An aspartate on a strand of the target, an ABM domain-containing protein from Pseudomonadota, was the most distinctive residue of this site: it placed a negative charge directly between an isoleucine and a tyrosine. The binder facing it was a nanobody (VHH) of 115 residues.

Target sequence: MILRIWRARSIGAGVERYGRHFQDRVVPDLRGRPGFLGATLSRRSVGDATELMVETRWASLDAIRAFAGEAAEAAVVEPEAREVLIDYDERVAHYEIVTEADAAPRAE

Starting nanobody: QVQLVESGGGLVQAGGSLRLSCAASGFTVSEYNMAWYRQAPGKEREWVAAIFVTDDAPKYADSVKGRFTISRDNAKNTVYLQMNSLKPEDTAVYYCYVNAGKKYWGQGTQVTVSA

All structures and binding outcomes here were computed, and none was measured. Residues are numbered sequentially along each chain, with no antibody numbering scheme.

## Round 1: position 52

F52L replaced the binder's Phe52, a CDR2 residue that packed against the target's Ile86. The substitution was predicted to worsen binding, and the starting design was kept.

The variant could not be placed on the target with confidence. Leucine is hydrophobic like phenylalanine, but shorter and branched, so it may have fitted the surface around Ile86 less well.

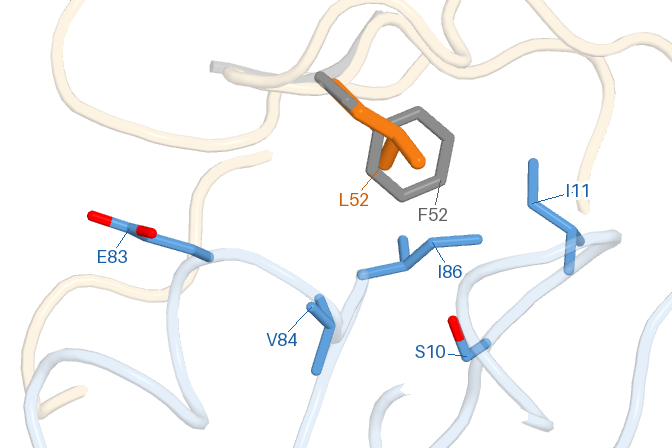
F52L near the target's Ile11, Val84 and Ile86, with the old side chain gray, the new one orange and target residues blue. In every panel, a dashed line is a polar contact in that particular model; the text counts only contacts that most of the models share.

## Round 2: positions 33 and 54

N33I/T54G changed the binder's Asn33 in CDR1, which hydrogen-bonded to the backbone of the target's Arg82, Glu83 and Leu85, and its Thr54 in CDR2, which only grazed Arg17 and Glu83. The pair was predicted to be detrimental and was dropped.

No reliable binding pose emerged. An isoleucine side chain cannot form the hydrogen bonds of an amide, a plausible cause, although glycine may also have loosened CDR2.

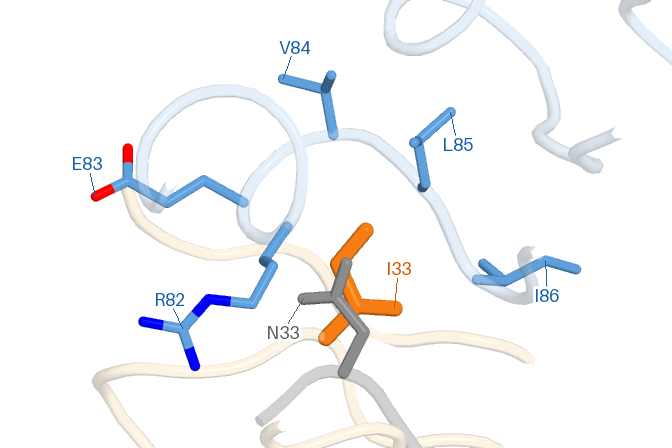
N33I beside the target's stretch from Arg82 to Ile86.

## Round 3: position 52

F52T put a small, polar residue in place of the binder's Phe52, which lay against the target's Ile86. The computed verdict was reduced binding, so phenylalanine stayed.

The modelled complex was again uncertain. Threonine probably lacked the reach and nonpolar surface needed to cover Ile86.

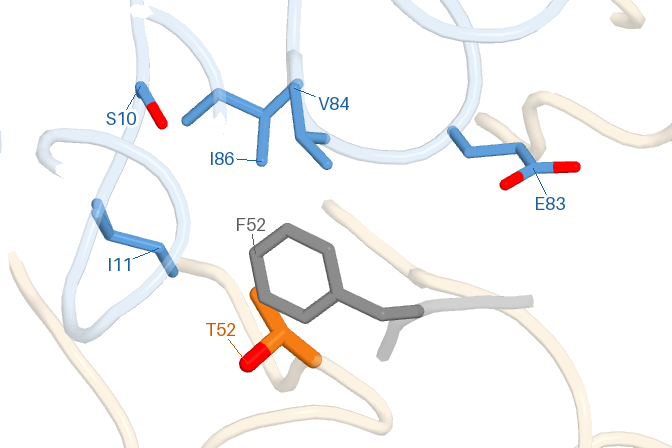
F52T with the target's Ile11, Val84 and Ile86.

## Round 4: positions 59 and 101

K59F/G101F replaced the binder's Lys59 in CDR2, which packed on the target's Ile11, and its Gly101 in CDR3, which brushed Tyr88 and Glu90. Relative to the starting design, the variant was predicted to be a poorer binder and was set aside.

Its position on the target was unresolved. Either ring might have crowded the interface, and losing glycine might have strained CDR3, but these effects could not be separated.

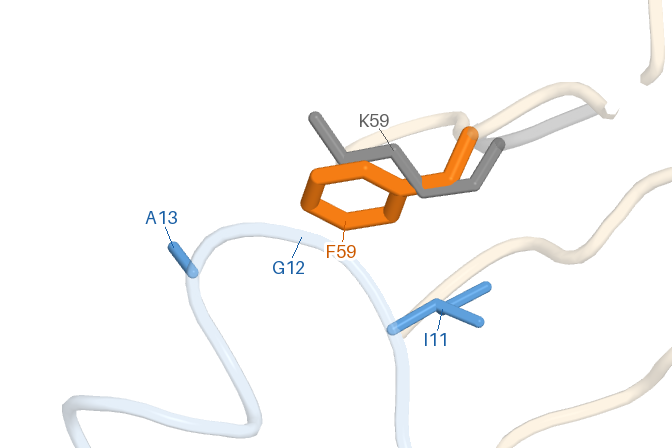
K59F next to the target's Ile11, Gly12 and Ala13.

## Round 5: position 97

Y97P removed the binder's Tyr97 in CDR3, which both packed against the target's Asp87 and hydrogen-bonded to it. Predicted engagement of the target improved greatly, and this became the best design so far.

Pro97 made no steady target contact, but its surroundings rearranged. The binder's Tyr37 now hydrogen-bonded to Asp87, its Trp47 reached the target's Ala49, and its Phe52 reached Val84. Salt bridges from the binder's Asp56 to Arg17 and from its Lys103 to Glu90 were lost. Removing tyrosine may have let the surfaces settle together better, a reminder that a residue can make a hydrogen bond and still be a poor fit.

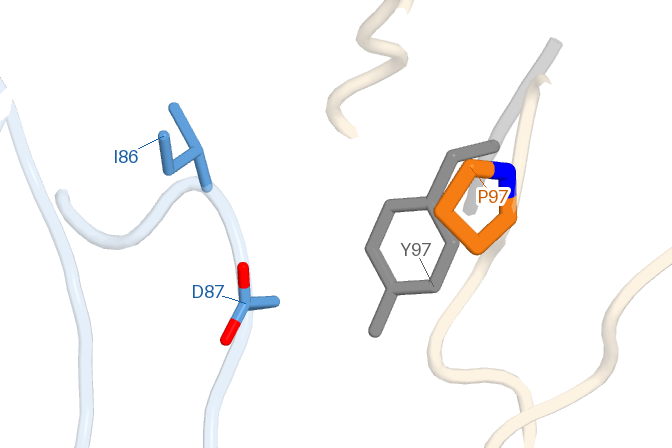
Y97P opposite the target's Ile86 and Asp87.

## Round 6: positions 52 and 99

F52I/N99L altered the binder's Phe52, now packed on the target's Ile11, Val84 and Ile86, and its Asn99 in CDR3, which lay against Tyr88 and hydrogen-bonded to the Tyr88 backbone and to Glu90. The pair was predicted to worsen binding severely and was discarded.

No dependable pose was found. Isoleucine shortened the reach into a hydrophobic patch while leucine removed a hydrogen-bonding amide, and either could have been responsible.

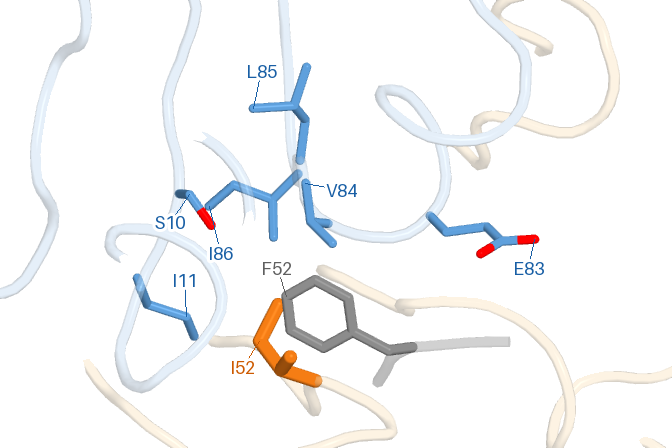
F52I among the target's Ile11, Val84, Leu85 and Ile86.

## Round 7: position 55

D55E lengthened the binder's Asp55, a CDR2 residue without steady target contact. The substitution was predicted to be inconsequential and was not carried forward.

Glu55 did form a salt bridge with the target's Arg17. Exposed ion pairs often gain little, because the partners give up water and freedom of motion, which may explain the result.

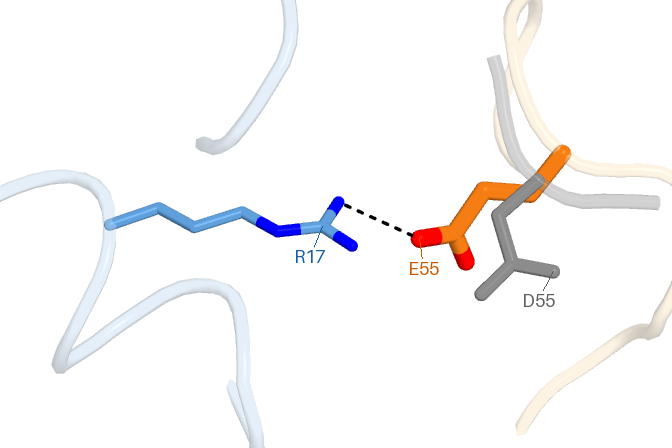
D55E and the target's Arg17.

## Round 8: position 52

F52L was tried in the Pro97 background, where the binder's Phe52 touched the target's Ile11, Val84 and Ile86. The computed verdict was sharply reduced binding, and Phe52 remained.

As in round 1, leucine left the complex poorly defined. Seeing this in both backgrounds suggested that the patch required a particular length and shape as well as hydrophobicity.

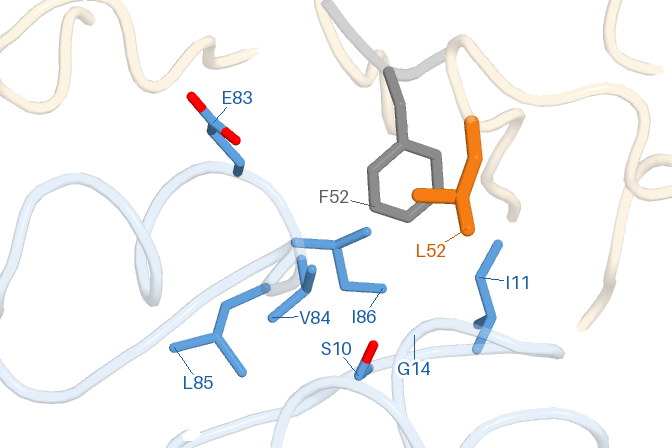
F52L with the target's Ile11, Val84 and Ile86.

## Round 9: position 99

N99E introduced a charge in place of the binder's Asn99, which packed on the target's Tyr88 and hydrogen-bonded to its backbone and to Glu90. Relative to the best design so far, the variant was predicted to be a much poorer binder and was rejected.

It had no trustworthy pose. Glutamate lacks the hydrogen-bond donor of asparagine, and its charge was probably unwelcome near the target's Asp87 and Glu90.

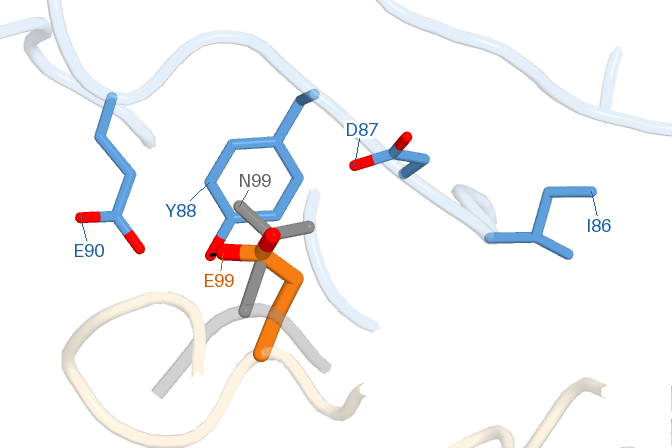
N99E facing the target's Asp87, Tyr88 and Glu90.

## Round 10: position 102

K102G removed the side chain of the binder's Lys102, a CDR3 residue in marginal contact with the target's Glu90. Predicted engagement improved, and Gly102 joined Pro97 in the best design so far.

Glycine also only skimmed Glu90, so the contacts did not explain the gain. It can adopt backbone angles that other residues find costly, and may have eased the shape of the loop.

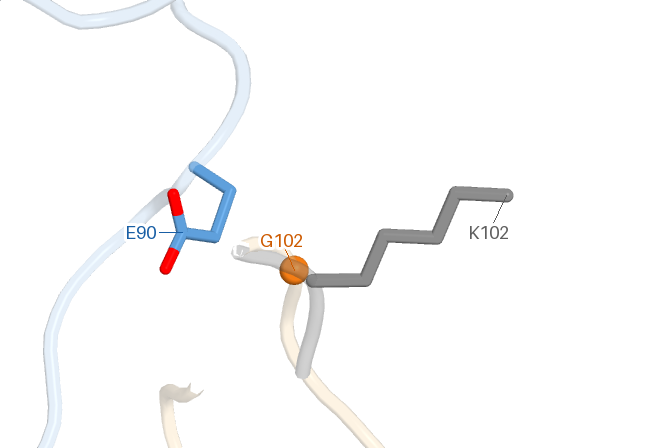
K102G near the target's Glu90.

## Round 11: positions 54 and 102

T54F/G102K enlarged the binder's Thr54, which now packed on the target's Glu83, and restored lysine in place of Gly102, at the fringe of Glu90. The pair was predicted to weaken binding greatly and was not kept.

The variant found no convincing pose. Undoing round 10 probably accounted for some of the loss, and a bulky ring near Glu83 may have added to it.

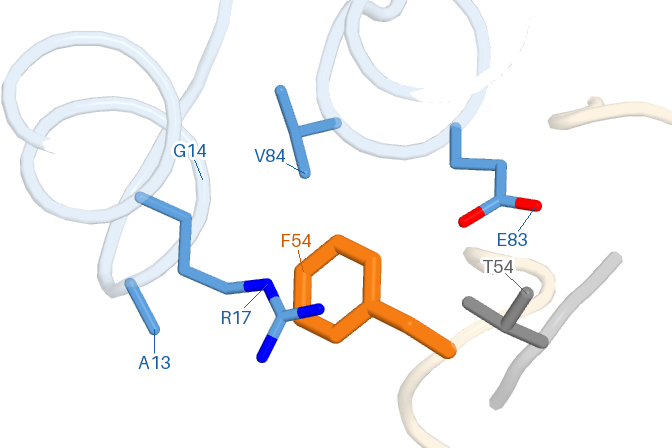
T54F near the target's Arg17, Glu83 and Val84.

## Round 12: positions 99 and 102

N99P/G102S replaced the binder's Asn99, hydrogen-bonded to the target's Glu90 and Tyr88 backbone, and its Gly102, which scarcely met Glu90. The variant was predicted to be strongly detrimental, leaving the best design so far unchanged.

Pro99 made only glancing contact with Asp87 and Tyr88, as did Ser102 with Tyr88. The lost hydrogen bonds were a likely cause, though both substitutions also restricted the CDR3 backbone.

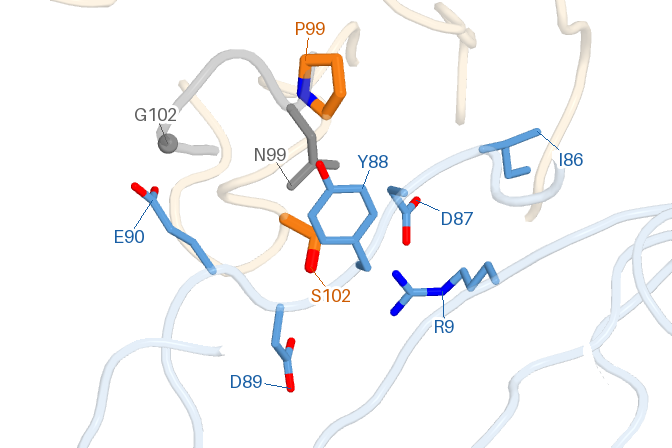
N99P/G102S alongside the target's Asp87, Tyr88 and Glu90.

## Round 13: position 103

K103V replaced the binder's Lys103 in CDR3, which lay against the target's Asp87 and formed a salt bridge with it. The computed verdict was a large loss of binding, so lysine was retained.

No confident complex resulted. Short, uncharged valine presumably could neither reach Asp87 nor offset the acidity around it. Unlike its neighbour at 102, this lysine appeared to be needed.

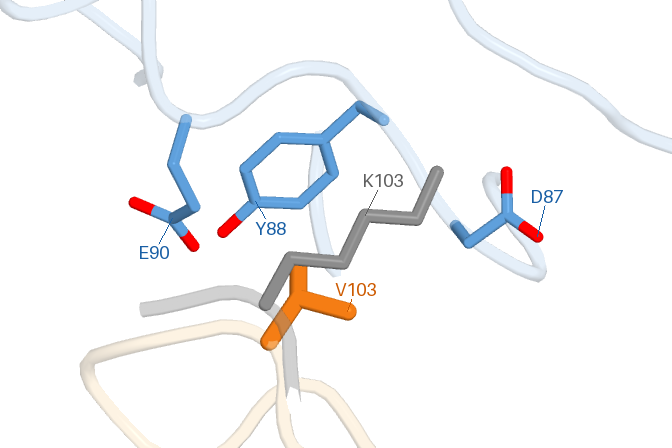
K103V opposite the target's Asp87, Tyr88 and Glu90.

## Round 14: position 99

N99S put a shorter polar side chain in place of the binder's Asn99, the hydrogen-bond partner of the target's Glu90 and Tyr88 backbone. Against the best design so far, the variant was expected to bind far less well and was abandoned.

Ser99 kept the backbone bond and packed on Tyr88 and Glu90, but no longer hydrogen-bonded to Glu90. Together with the earlier variants, this suggested that the position needed an amide able to reach several partners at once.

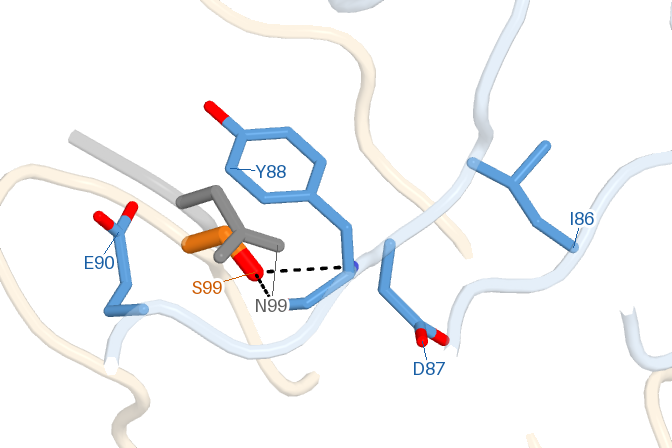
N99S beside the target's Asp87, Tyr88 and Glu90.

## Round 15: positions 59 and 97

K59N/P97F changed the binder's Lys59, which rested on the target's Ile11, and its Pro97, which had no steady target contact. Predicted engagement rose, and both substitutions entered the best design so far.

Asn59 still touched Ile11, while Phe97 packed on Ile86 and Asp87. The binder also gained packing from Ala50 to Ile11 and from Val53 to Glu83, and its Asn99 hydrogen-bonded to Asp87 as Tyr37 ceased to. The ring may have filled space left by proline, but the gain could not be assigned to either substitution alone.

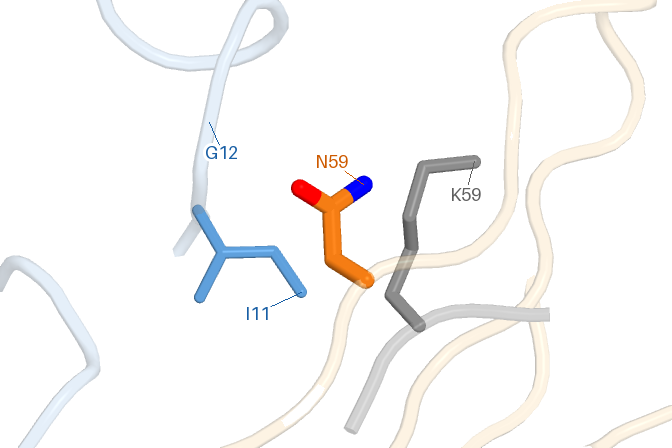
K59N by the target's Ile11 and Gly12.

## Round 16: position 97

F97Y added a hydroxyl to the binder's Phe97, which packed on the target's Ile86 and Asp87, restoring the starting residue. The substitution was predicted to worsen binding greatly, and phenylalanine stayed.

Tyr97 hydrogen-bonded to Asp87 and packed against it, but lost Ile86. Since both proline and phenylalanine had outperformed tyrosine, the hydroxyl was the likely liability. Accommodating it may have shifted the ring and its neighbours at a cost that the hydrogen bond did not repay.

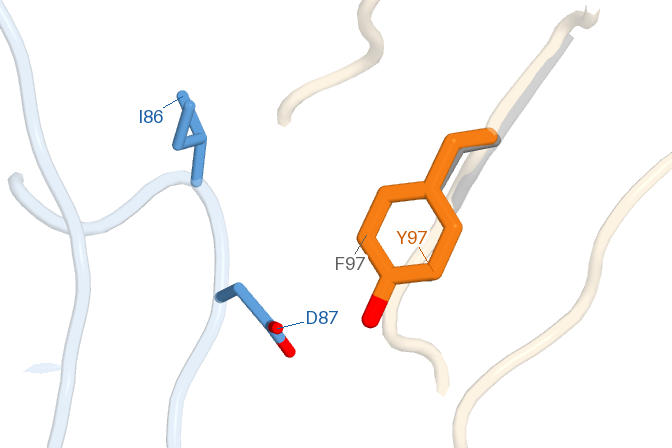
F97Y against the target's Ile86 and Asp87.

## Round 17: position 52

F52M exchanged the ring of the binder's Phe52, packed on the target's Ile11, Val84 and Ile86, for a flexible chain. The substitution was predicted to be beneficial, and Met52 was carried forward.

Methionine touched the same residues, so the contacts alone did not explain the gain. Long and unbranched, it may have kept the reach that leucine and threonine lacked while fitting the patch more closely than a rigid ring.

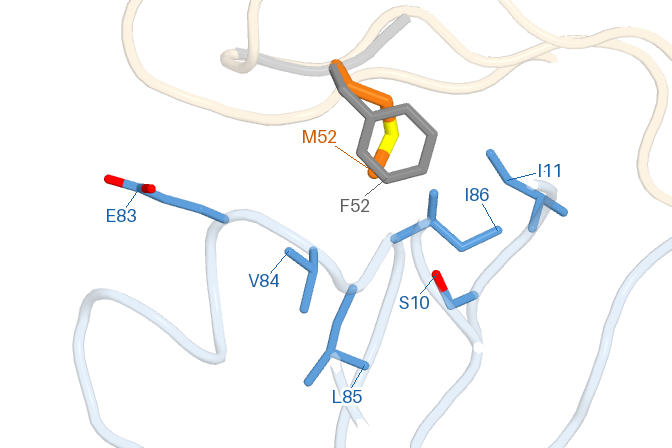
F52M among the target's Ile11, Val84 and Ile86.

## Round 18: positions 33 and 52

N33S/M52I shortened the binder's Asn33, hydrogen-bonded to the backbone of the target's Arg82, Glu83 and Leu85, and its Met52, packed on Ile11, Val84 and Ile86. The computed verdict was greatly reduced binding, and neither substitution was kept.

Ser33 retained only the Leu85 bond and packed on Ile86, which Ile52 no longer reached. New hydrogen bonds joined the binder's Val53 backbone to that of Glu83, and its Thr54 to Arg17. These apparently failed to compensate, though the loss could not be divided between the substitutions.

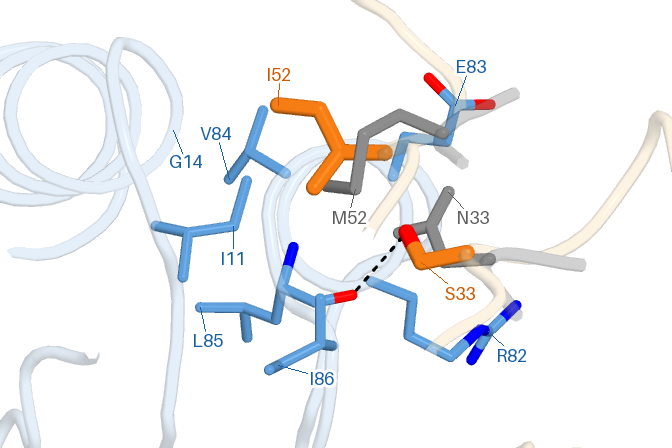
N33S/M52I with the target's Ile11 and its stretch from Arg82 to Ile86.

## The final design

The best design overall came from round 17 and differed from the start by F52M/K59N/Y97F/K102G. It was predicted to bind far better than the starting nanobody, with a confidently modelled interface.

Final nanobody: QVQLVESGGGLVQAGGSLRLSCAASGFTVSEYNMAWYRQAPGKEREWVAAIMVTDDAPNYADSVKGRFTISRDNAKNTVYLQMNSLKPEDTAVYYCFVNAGGKYWGQGTQVTVSA

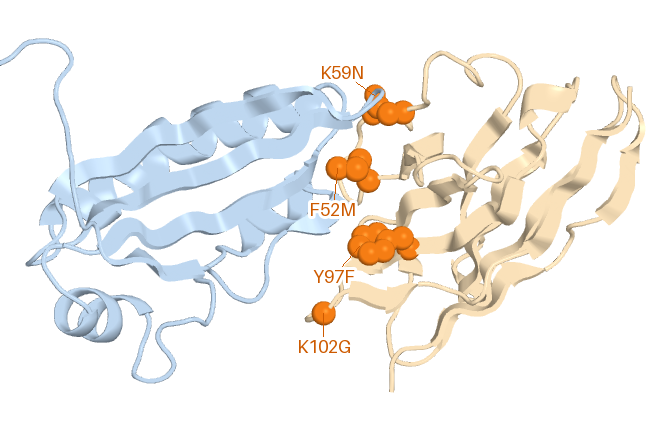
The whole final complex, with the target pale blue, the binder pale orange and side chains that differ from the start as orange spheres.

Against the target's hydrophobic Ile11, Val84 and Ile86, the predictions favored a long nonpolar side chain at binder position 52, with methionine ahead of phenylalanine. The binder's Trp47, Ala50 and Asn59 also packed on Ile11. Its Asn33 hydrogen-bonded to the backbone of the target's Arg82, Glu83 and Leu85, although that residue was never varied alone.

Around the target's Asp87, Tyr88 and Glu90, they favored a ring without a hydroxyl at binder position 97, the amide of Asn99 for hydrogen bonding, and the long, positive Lys103 for salt bridges to both acids. Glycine was preferred at 102, possibly for loop shape.

The predictions argued against shorter, branched residues at 52, tyrosine at 97, acidic or shortened side chains at 99, and loss of the lysine at 103. Added aromatic bulk at 54, 59 or 101 fared poorly too, though only in combined substitutions. An extra salt bridge to the target's Arg17 brought no predicted benefit, so close packing and well-placed polar groups at the centre of the site appeared to matter most.